Interviewer: The target is an acyl carrier protein from Nocardia: MTHNRIHTSSEVTDTVLRMFGTELDTEVRPHDAISDLSAIDSVKLMRLVTDLEDHYRISLDDDAVFTVTTVGDLIDLVSTTLDSQP

The starting binder is a nanobody, numbered sequentially rather than by an antibody scheme: QVQLVESGGGSVQPGESLRLSCQASGRNFGVYRMAWYRQAPGKQRELVARISWKGKLKYGDSAWGRFTISRDNTRNTVYLQMTSLNVEDTAVYYCNGQEFGLGGPADANNYWGRGTQVTVSS

A model of the two together, with the target as the first chain:
């Protein structure tokens, strides 16, 4: 059975920004450094990553997650992970 | 912020086993990626084993097949079970914790214990 990818880069961007915005109760942009988000803490970020993994049914690489700098880096990681699924 | 204290080091003979413990104090232990590193005299510090907040494991080349890392989030403790020890395993073993995604420079997110000595000699 062959699965087609229907998630676009734009759809991943919108989803990540919405999830961040909801969790942090603020507007978030791809260029924002995650470390500079004043409402962020480790528990919220772990919840966001877990929710993204559940939403897309993927597993993000732990090493890659610990190296992301901006929200856009996380969007790229999600997109790349989706593209590499069978 | 977390403080890490290693224990369980000591002197053993080749072929014996040893279990190291690292007690963490502070909040949110469950969001930490925990690791054991070691440093032998004259060598660079090297990864022995790492366990993610989801329990995903990574082992350094020197530890593969002989050492097991585990964590107990209810006791804020990480363990290193070492078996089949040899003289090349002699080193100071350091507990490390890296808080997931919390802001600031990488060293602000990265915490180290003072180390525990493991000595393997015949």
């Amino acid at each position: 059975m062959t699965h087609n990818r229907i998630h676009t880069s734009s759809e991943v961007t919108d989803t990540v920004l919405r999830m961040f915005g909801t969790e942090l109760d603020t507007e978030v942009r791809p260029h924002d450094a995650i470390s500079d988000l004043s409402a962020i803490d480790s528990v919220k970020l772990m919840r966001l990553v877990t929710d993204l993994e559940d939403h897309y049914r993927i597993s993000l690489d732990d090493d890659a997650v610990f190296t992301v700098t901006t929200v856009g880096d996380l969007i790229d990681l999600v997109s790349t992970t989706l593209d590499s699924q069978p | 912020q977390v403080q890490l204290v290693e224990s369980g080091g000591g002197s053993v003979q080749p072929g014996e086993s040893l279990r190291l413990s690292c007690q963490a104090s502070g909040r949110n232990f469950g969001v930490y990626r925990m690791a054991w590193y070691r440093q032998a005299p004259g060598k660079q510090r090297e990864l022995v084993a790492r366990i993610s907040w989801k329990g995903k494991l990574k082992y350094g080349d020197s530890a593969w097949g002989r050492f097991t890392i585990s964590r107990d989030n209810t006791r804020n403790t990480v363990y290193l079970q070492m078996t089949s020890l040899n003289v090349e395993d002699t080193a100071v073993y350091y507990c490390n914790g890296q808080e997931f995604g919390l802001g600031g420079p990488a060293d602000a997110n990265n915490y180290w214990g003072r180390g525990t000595q493991v000595t393997v000699s015949s």

What is the site like?

Designer: It is mostly helical. The target's Leu45, Met46, Val49, Val65 and Phe66 form a hydrophobic patch, bordered by Ser42 and the acidic Glu53, Asp62 and Asp63. The binder lays Trp53 of CDR2 and Phe100 of CDR3 on the patch, while its Arg33, Arg50, Lys54 and Lys58 pair with the acids. All structures and binding changes here are computed, with no measurement to confirm them. Each variant is built on and compared with the best design so far, the reference.

Interviewer: Does R33K+K58R+F100W+L102R hurt binding?

Designer: Yes, it is predicted to. Binder positions 33 and 58 keep their salt bridges to the target's Asp63. Trp100 gains a hydrogen bond to the target's Val65 backbone but loses the one Phe100 makes to Ser42, and Arg102 moves from the target's Asp41 to Ser35. The larger, partly charged CDR3 may fit less well, though no change is isolated.

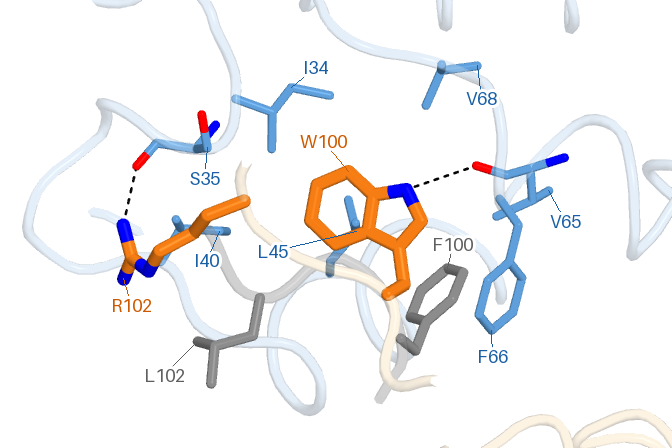
F100W and L102R near target Ser35, Leu45, Val65 and Phe66, with old side chains gray, new ones orange and target residues blue. In every panel, a dashed line is a polar contact in that particular model; the text counts only contacts that most of the models share.

Interviewer: If I drop S52N from the panel, do I miss a better binder?

Designer: Yes, keep it: predicted binding improves, and it becomes the reference. Like serine, the binder's Asn52 hydrogen-bonds to the target's Asp62, but it also packs against it. The longer neutral side chain probably fits this acidic edge more closely.

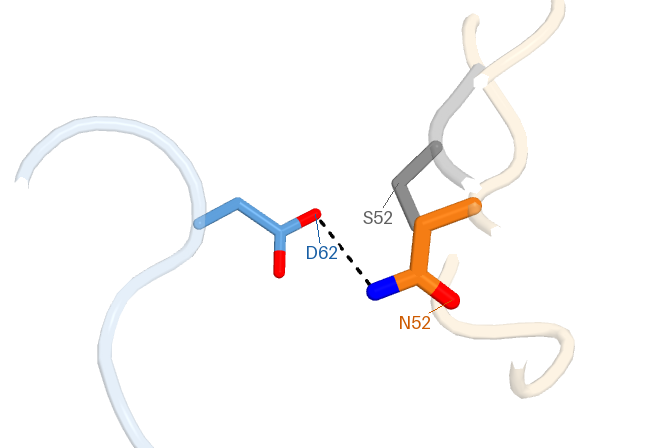
S52N beside target Asp62.

Interviewer: What does E99Q do to affinity?

Designer: It reduces the predicted affinity. In CDR3, glutamine keeps glutamate's hydrogen bond and packing with the target's Ser42. The binder's Val31 loses Ser42, while contacts with the target's Asp54 and Phe66 appear elsewhere. These shifts don't clearly explain the decline.

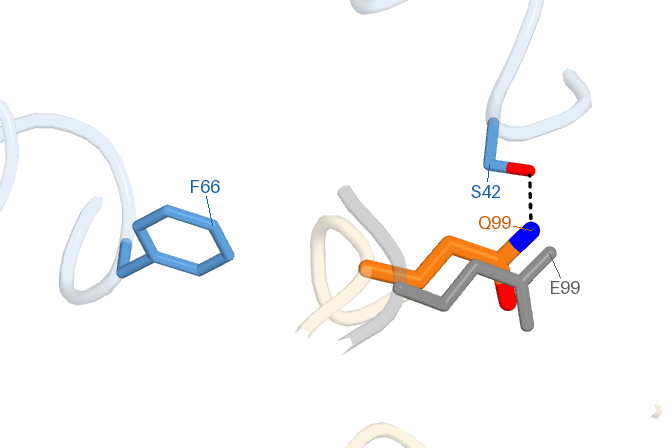
E99Q with target Ser42 and Phe66.

Interviewer: Is it true that F100I leaves binding unaffected?

Designer: No, modelled binding drops. Isoleucine still sits on the hydrophobic patch and touches the target's Phe66, but it gives up Val49 and the backbone hydrogen bond to Ser42. In this setting, the branched side chain may seat the binder's loop less well.

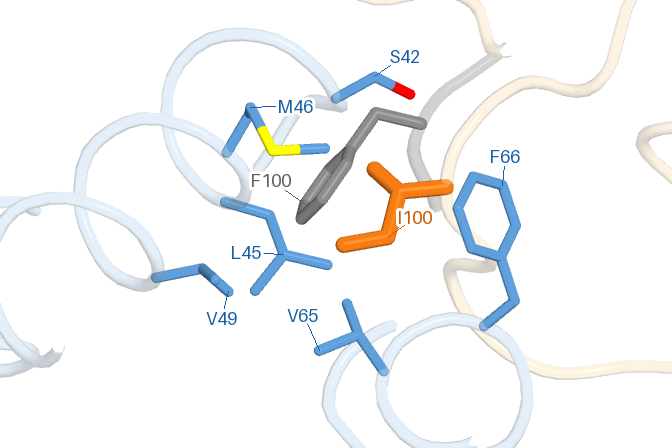
F100I among target Ser42, Leu45, Met46, Val49, Val65 and Phe66.

Interviewer: Suppose R50N+N52D+G101R+G103L were present. Would the binder be poorer?

Designer: Yes, far poorer in the prediction, with no reliable docking arrangement to inspect. The binder loses Arg50, partner of the target's Asp63, and gains an acid at the position that faces Asp62. It also replaces two CDR3 glycines, including Gly103, whose backbone bonds to the target's Val68. Charge mismatch and crowding are both plausible.

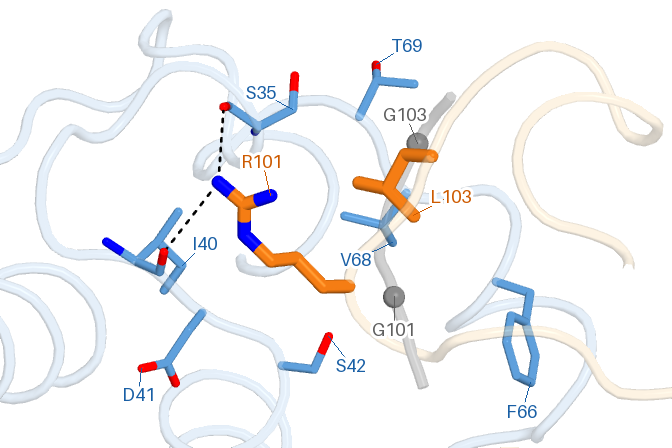
G101R and G103L with target Ser35, Asp41, Phe66 and Val68.

Interviewer: Does V31F+G101I weaken binding?

Designer: Yes, computed binding is weaker. In CDR1, Val31 rests on the target's Ser42, Val43 and Met46, whereas phenylalanine keeps only Met46. Binder position 101 merely grazes the target before and after. The ring may be too bulky for that spot, but the isoleucine could contribute too.

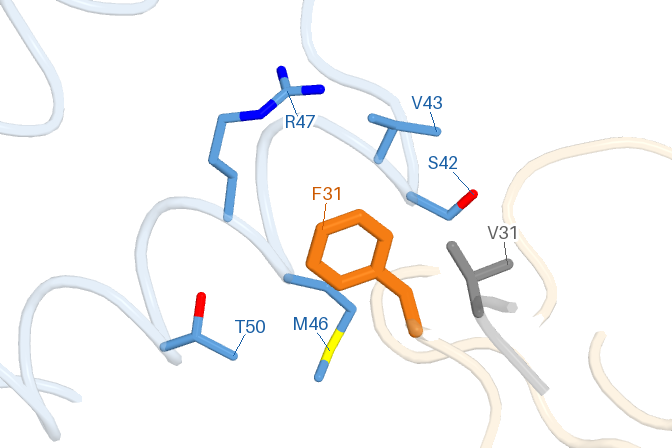
V31F beside target Ser42, Val43 and Met46.

Interviewer: Would leaving out R50W+N52D mean missing a better binder?

Designer: No, predicted binding declines. The binder's Trp50 packs on the target's Asp62 but cannot replace arginine's salt bridge to Asp63. Its Asp52 trades a hydrogen bond to Asp62 for a close approach of like charges. Both changes seem ill suited to an acidic surface.

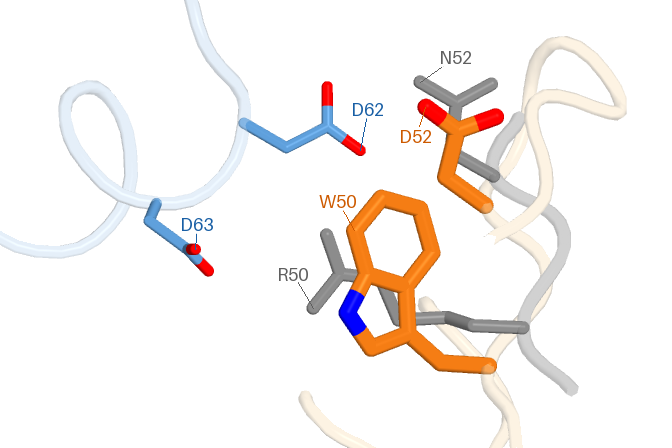
N52D and R50W facing target Asp62 and Asp63.

Interviewer: How does G101R affect affinity?

Designer: It leaves predicted affinity about the same, so the reference stays. Like glycine, the binder's Arg101 only brushes the target's Leu45, Val65 and Phe66. There is apparently room for a long side chain, but it finds no useful partner.

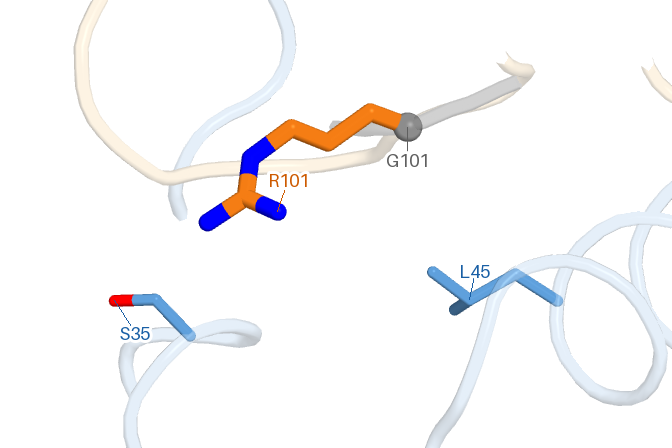
G101R near target Ser35 and Leu45.

Interviewer: Is binding indifferent to R50H+L102I?

Designer: No, it is expected to fall. The binder's shorter, mostly neutral His50 loses the salt bridge to the target's Asp63. In this reference, Leu102 lies against the target's Ile34, Leu45, Val65 and Val68, and isoleucine retains only Ile34. Either loss could matter.

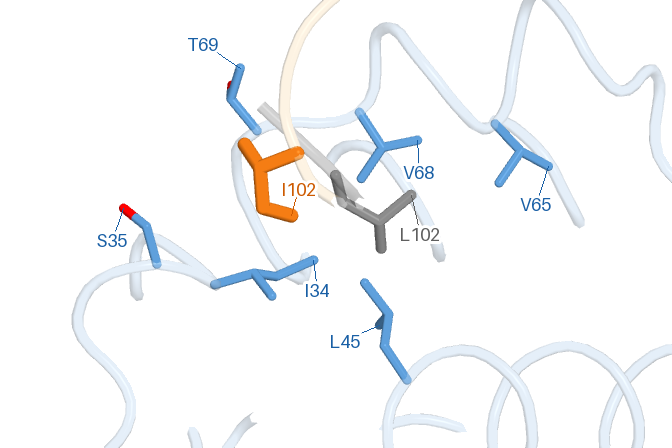
L102I with target Ile34, Leu45, Val65 and Val68.

Interviewer: With R50Q+F100I, would the binder be poorer?

Designer: Yes, according to the prediction. The binder's Gln50 has no charge to offer the target's Asp63, and Ile100 again loses Val49 and the bond to Ser42. Every variant replacing Arg50 so far fares worse, which suggests its charge matters, although each carries other changes.

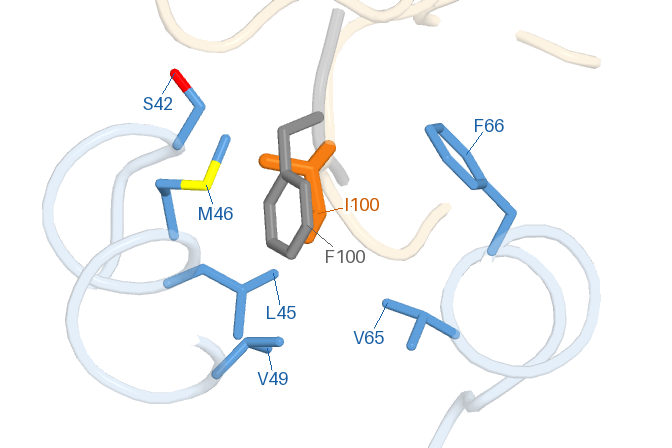
F100I against target Ser42, Leu45, Met46, Val49 and Val65.

Interviewer: Does N52S+K54N+Q98R+G103R hurt binding?

Designer: Yes, predicted binding is much worse. The binder's Ser52 gives up the packing on the target's Asp62, and Asn54 loses lysine's salt bridge to Glu53. Arg98 lies on the target's Phe66 as glutamine does, while Arg103 loses glycine's backbone bond to Val68. These losses probably add up.

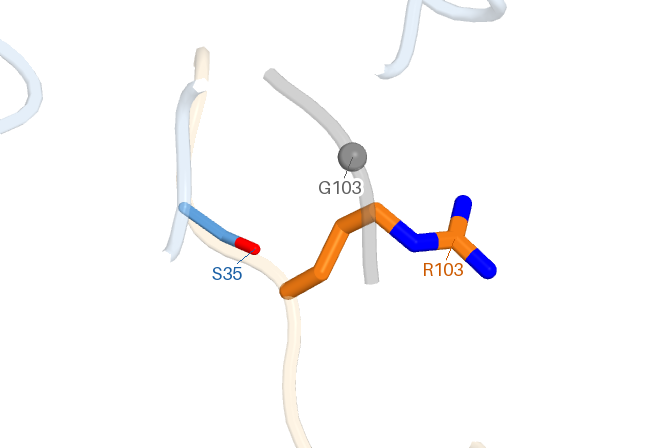
G103R near target Ser35, with the old binder laid onto the new pose.

Interviewer: If I skip L57P+F100I+G103S+A108I, do I miss a better binder?

Designer: Yes, it is predicted to bind better, and all four changes enter the reference. This time the binder's Ile100 keeps the backbone bond to the target's Ser42 while covering Leu45, Met46, Val65 and Phe66. Ser103 exchanges the backbone bond to the target's Val68 for a hydrogen bond to Ser35. Ile108 reaches the target's Phe66, where alanine has no lasting contact, and position 57 makes none either way. Since F100I alone does worse, its companions probably supply a gain or help it fit; which ones is unresolved.

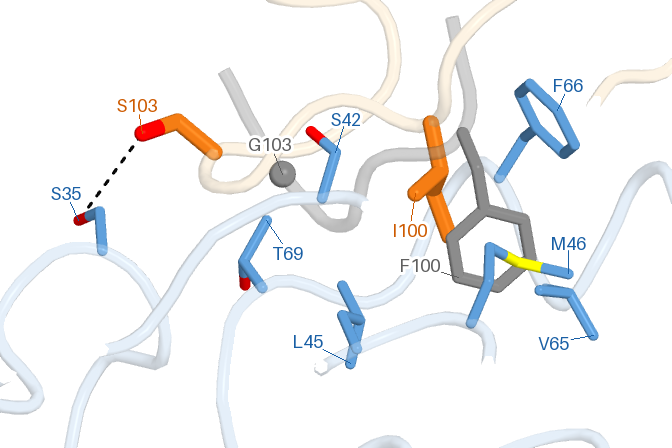
F100I and G103S with target Ser35, Ser42, Leu45, Met46 and Phe66.

Interviewer: What does I100V do to affinity?

Designer: Predicted affinity is essentially unchanged, and isoleucine stays. The binder's Val100 keeps the backbone bond to the target's Ser42 and the same hydrophobic partners, so isoleucine's extra carbon seems to add little.

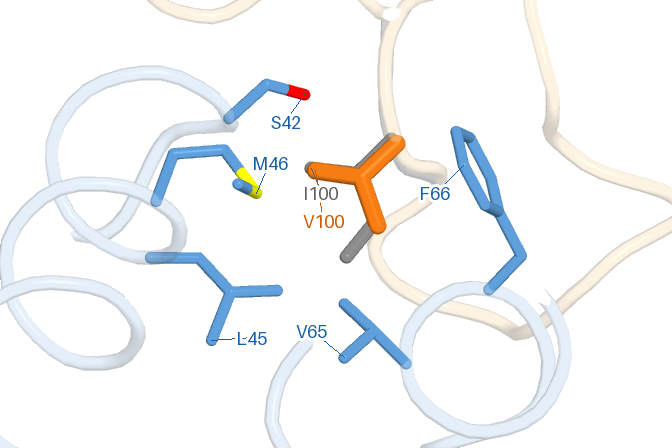
I100V among target Ser42, Leu45, Met46, Val65 and Phe66.

Interviewer: Is it true that P105G makes no difference?

Designer: No, computed binding drops. In CDR3, Pro105 rests on the target's Thr67. Glycine loses that contact and forms a backbone hydrogen bond with the target's Phe66 instead. Proline restricts backbone motion, so the new bond may not repay the lost packing and stiffness.

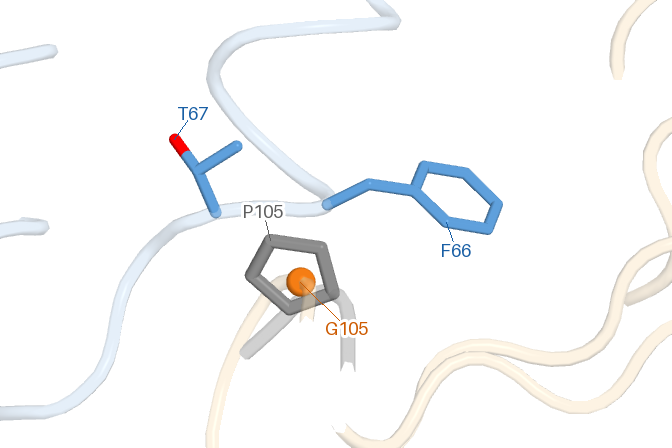
P105G beside target Phe66 and Thr67.

Interviewer: Suppose E99Q+N109S were present. Would the binder be poorer?

Designer: No, it is predicted to be better, and both changes join the reference. The binder's Gln99 packs on the target's Ser42 without glutamate's hydrogen bond, and position 109 has no stable contact before or after. The contacts don't explain the gain. E99Q alone does worse on the earlier reference, so either Ser109 or the altered background may make the difference.

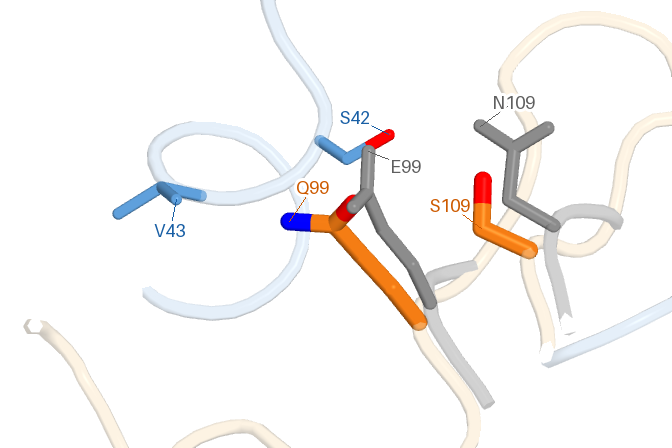
E99Q and N109S with target Ser42 and Val43.

Interviewer: Does I100L+G104P harm binding?

Designer: Yes, severely in the prediction. The binder's Leu100 keeps most of isoleucine's contacts, but Pro104 loses glycine's light touch on the target's Phe66, Val68 and Thr69. The binder's Pro105 also leaves Thr67, and its Trp53 loses Thr50 and a hydrogen bond to Glu53. Proline may force an unsuitable loop shape, though leucine is not ruled out.

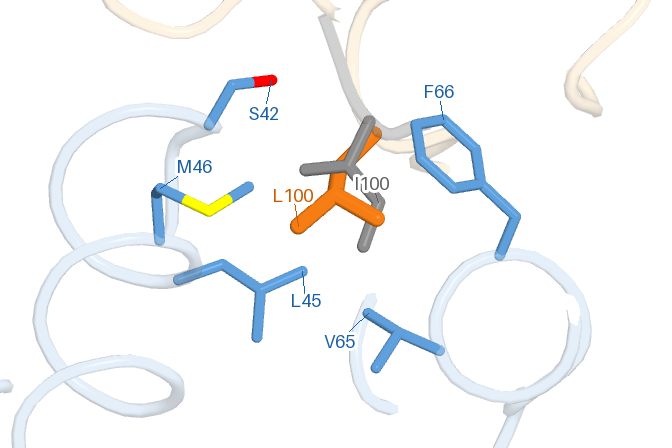
I100L among target Ser42, Leu45, Met46, Val65 and Phe66.

Interviewer: Would dropping N28M+L102G cost me a better binder?

Designer: No, predicted binding falls sharply and the binder shifts on the target. In CDR1, Met28 loses asparagine's contact with the target's Val43. The binder's Leu102 now packs against the target's Ser35, Ile40, Asp41 and Leu45, and glycine abandons them all. That plausibly removes an anchor, though the two effects aren't separated.

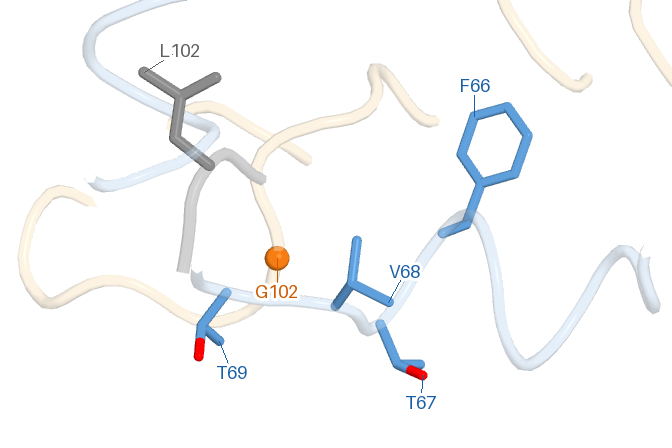
L102G near target Phe66, Thr67, Val68 and Thr69, with the old binder laid onto the new pose.

Interviewer: What happens to affinity with K54I+L102N?

Designer: The predicted affinity is greatly reduced. The binder's Ile54 loses lysine's charge and its packing on the target's Glu53, while Asn102 keeps only Asp41 of leucine's partners. The binder's Trp53 again loses Thr50 and Glu53, and new hydrogen bonds elsewhere don't compensate. A hydrophobic residue beside an acid and a polar one in leucine's place both look mismatched.

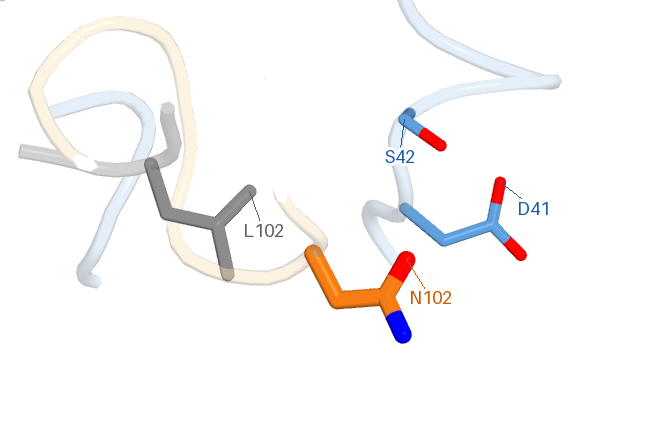
L102N near target Asp41 and Ser42, with the old binder laid onto the new pose.

Interviewer: Would N28Y+R33Y leave binding unaffected?

Designer: No, predicted binding is far worse, and the binder cannot be placed with confidence. In the reference, its Asn28 touches the target's Val43, and its Arg33 forms salt bridges with Asp62 and Asp63 while lying on Phe66. Tyrosine cannot supply that charge, a likely cause, although added bulk at 28 may also count.

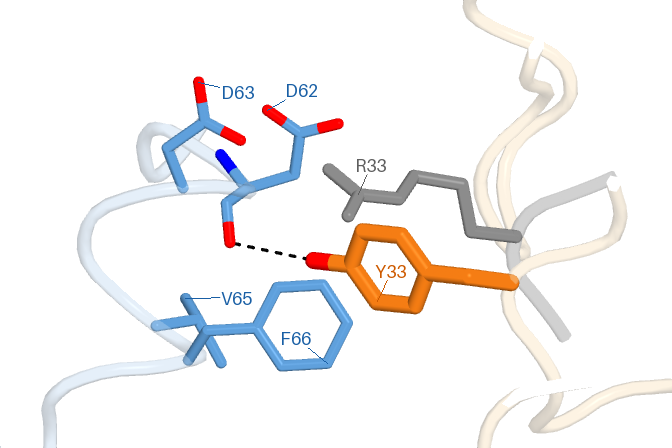
R33Y with target Asp62, Asp63, Val65 and Phe66.

Interviewer: Which design comes out best overall?

Designer: The one carrying S52N+L57P+E99Q+F100I+G103S+A108I+N109S, predicted to bind far better than the start, with a confidently modelled interface. Its sequence is: QVQLVESGGGSVQPGESLRLSCQASGRNFGVYRMAWYRQAPGKQRELVARINWKGKPKYGDSAWGRFTISRDNTRNTVYLQMTSLNVEDTAVYYCNGQQIGLSGPADISNYWGRGTQVTVSS

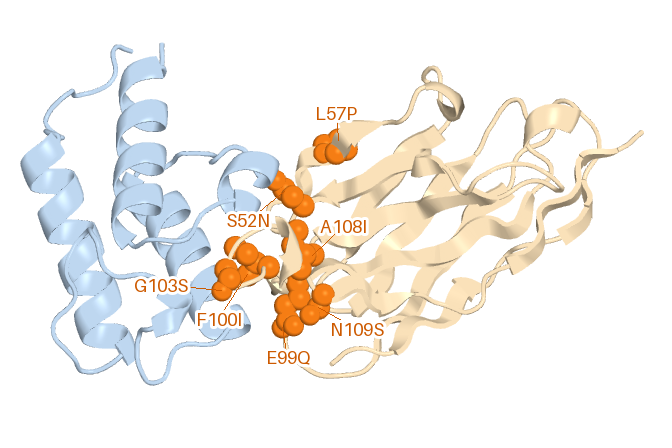
The final complex, with the target pale blue, the binder pale orange and side chains that differ from the start as orange spheres.

Interviewer: So what does this target want from a binder?

Designer: The predictions favor hydrophobic cover for the patch, with positive and polar groups along its acidic edge. On the patch, the binder uses Trp53, never varied here, and a hydrophobic residue at 100 whose backbone bonds to the target's Ser42. Isoleucine or valine serves there in the final loop, though isoleucine alone is a poorer substitute for phenylalanine in the earlier one. Leu102, Pro105 and Ile108 extend the CDR3 packing, and Val31 rests on the target's Met46.

At the edge, they favor the binder's Arg33 and Arg50 facing the target's Asp62 and Asp63, Asn52 against Asp62, and Lys54 beside Glu53. They disfavor losing those positive charges, an acid at 52, replacing Leu102, and glycine at 105. Bulky residues at 28, 31 or 103 and proline at 104 also appear only in poorer variants. Most of these warnings come from combined changes, so they are less certain than the single-change results at 52 and 105.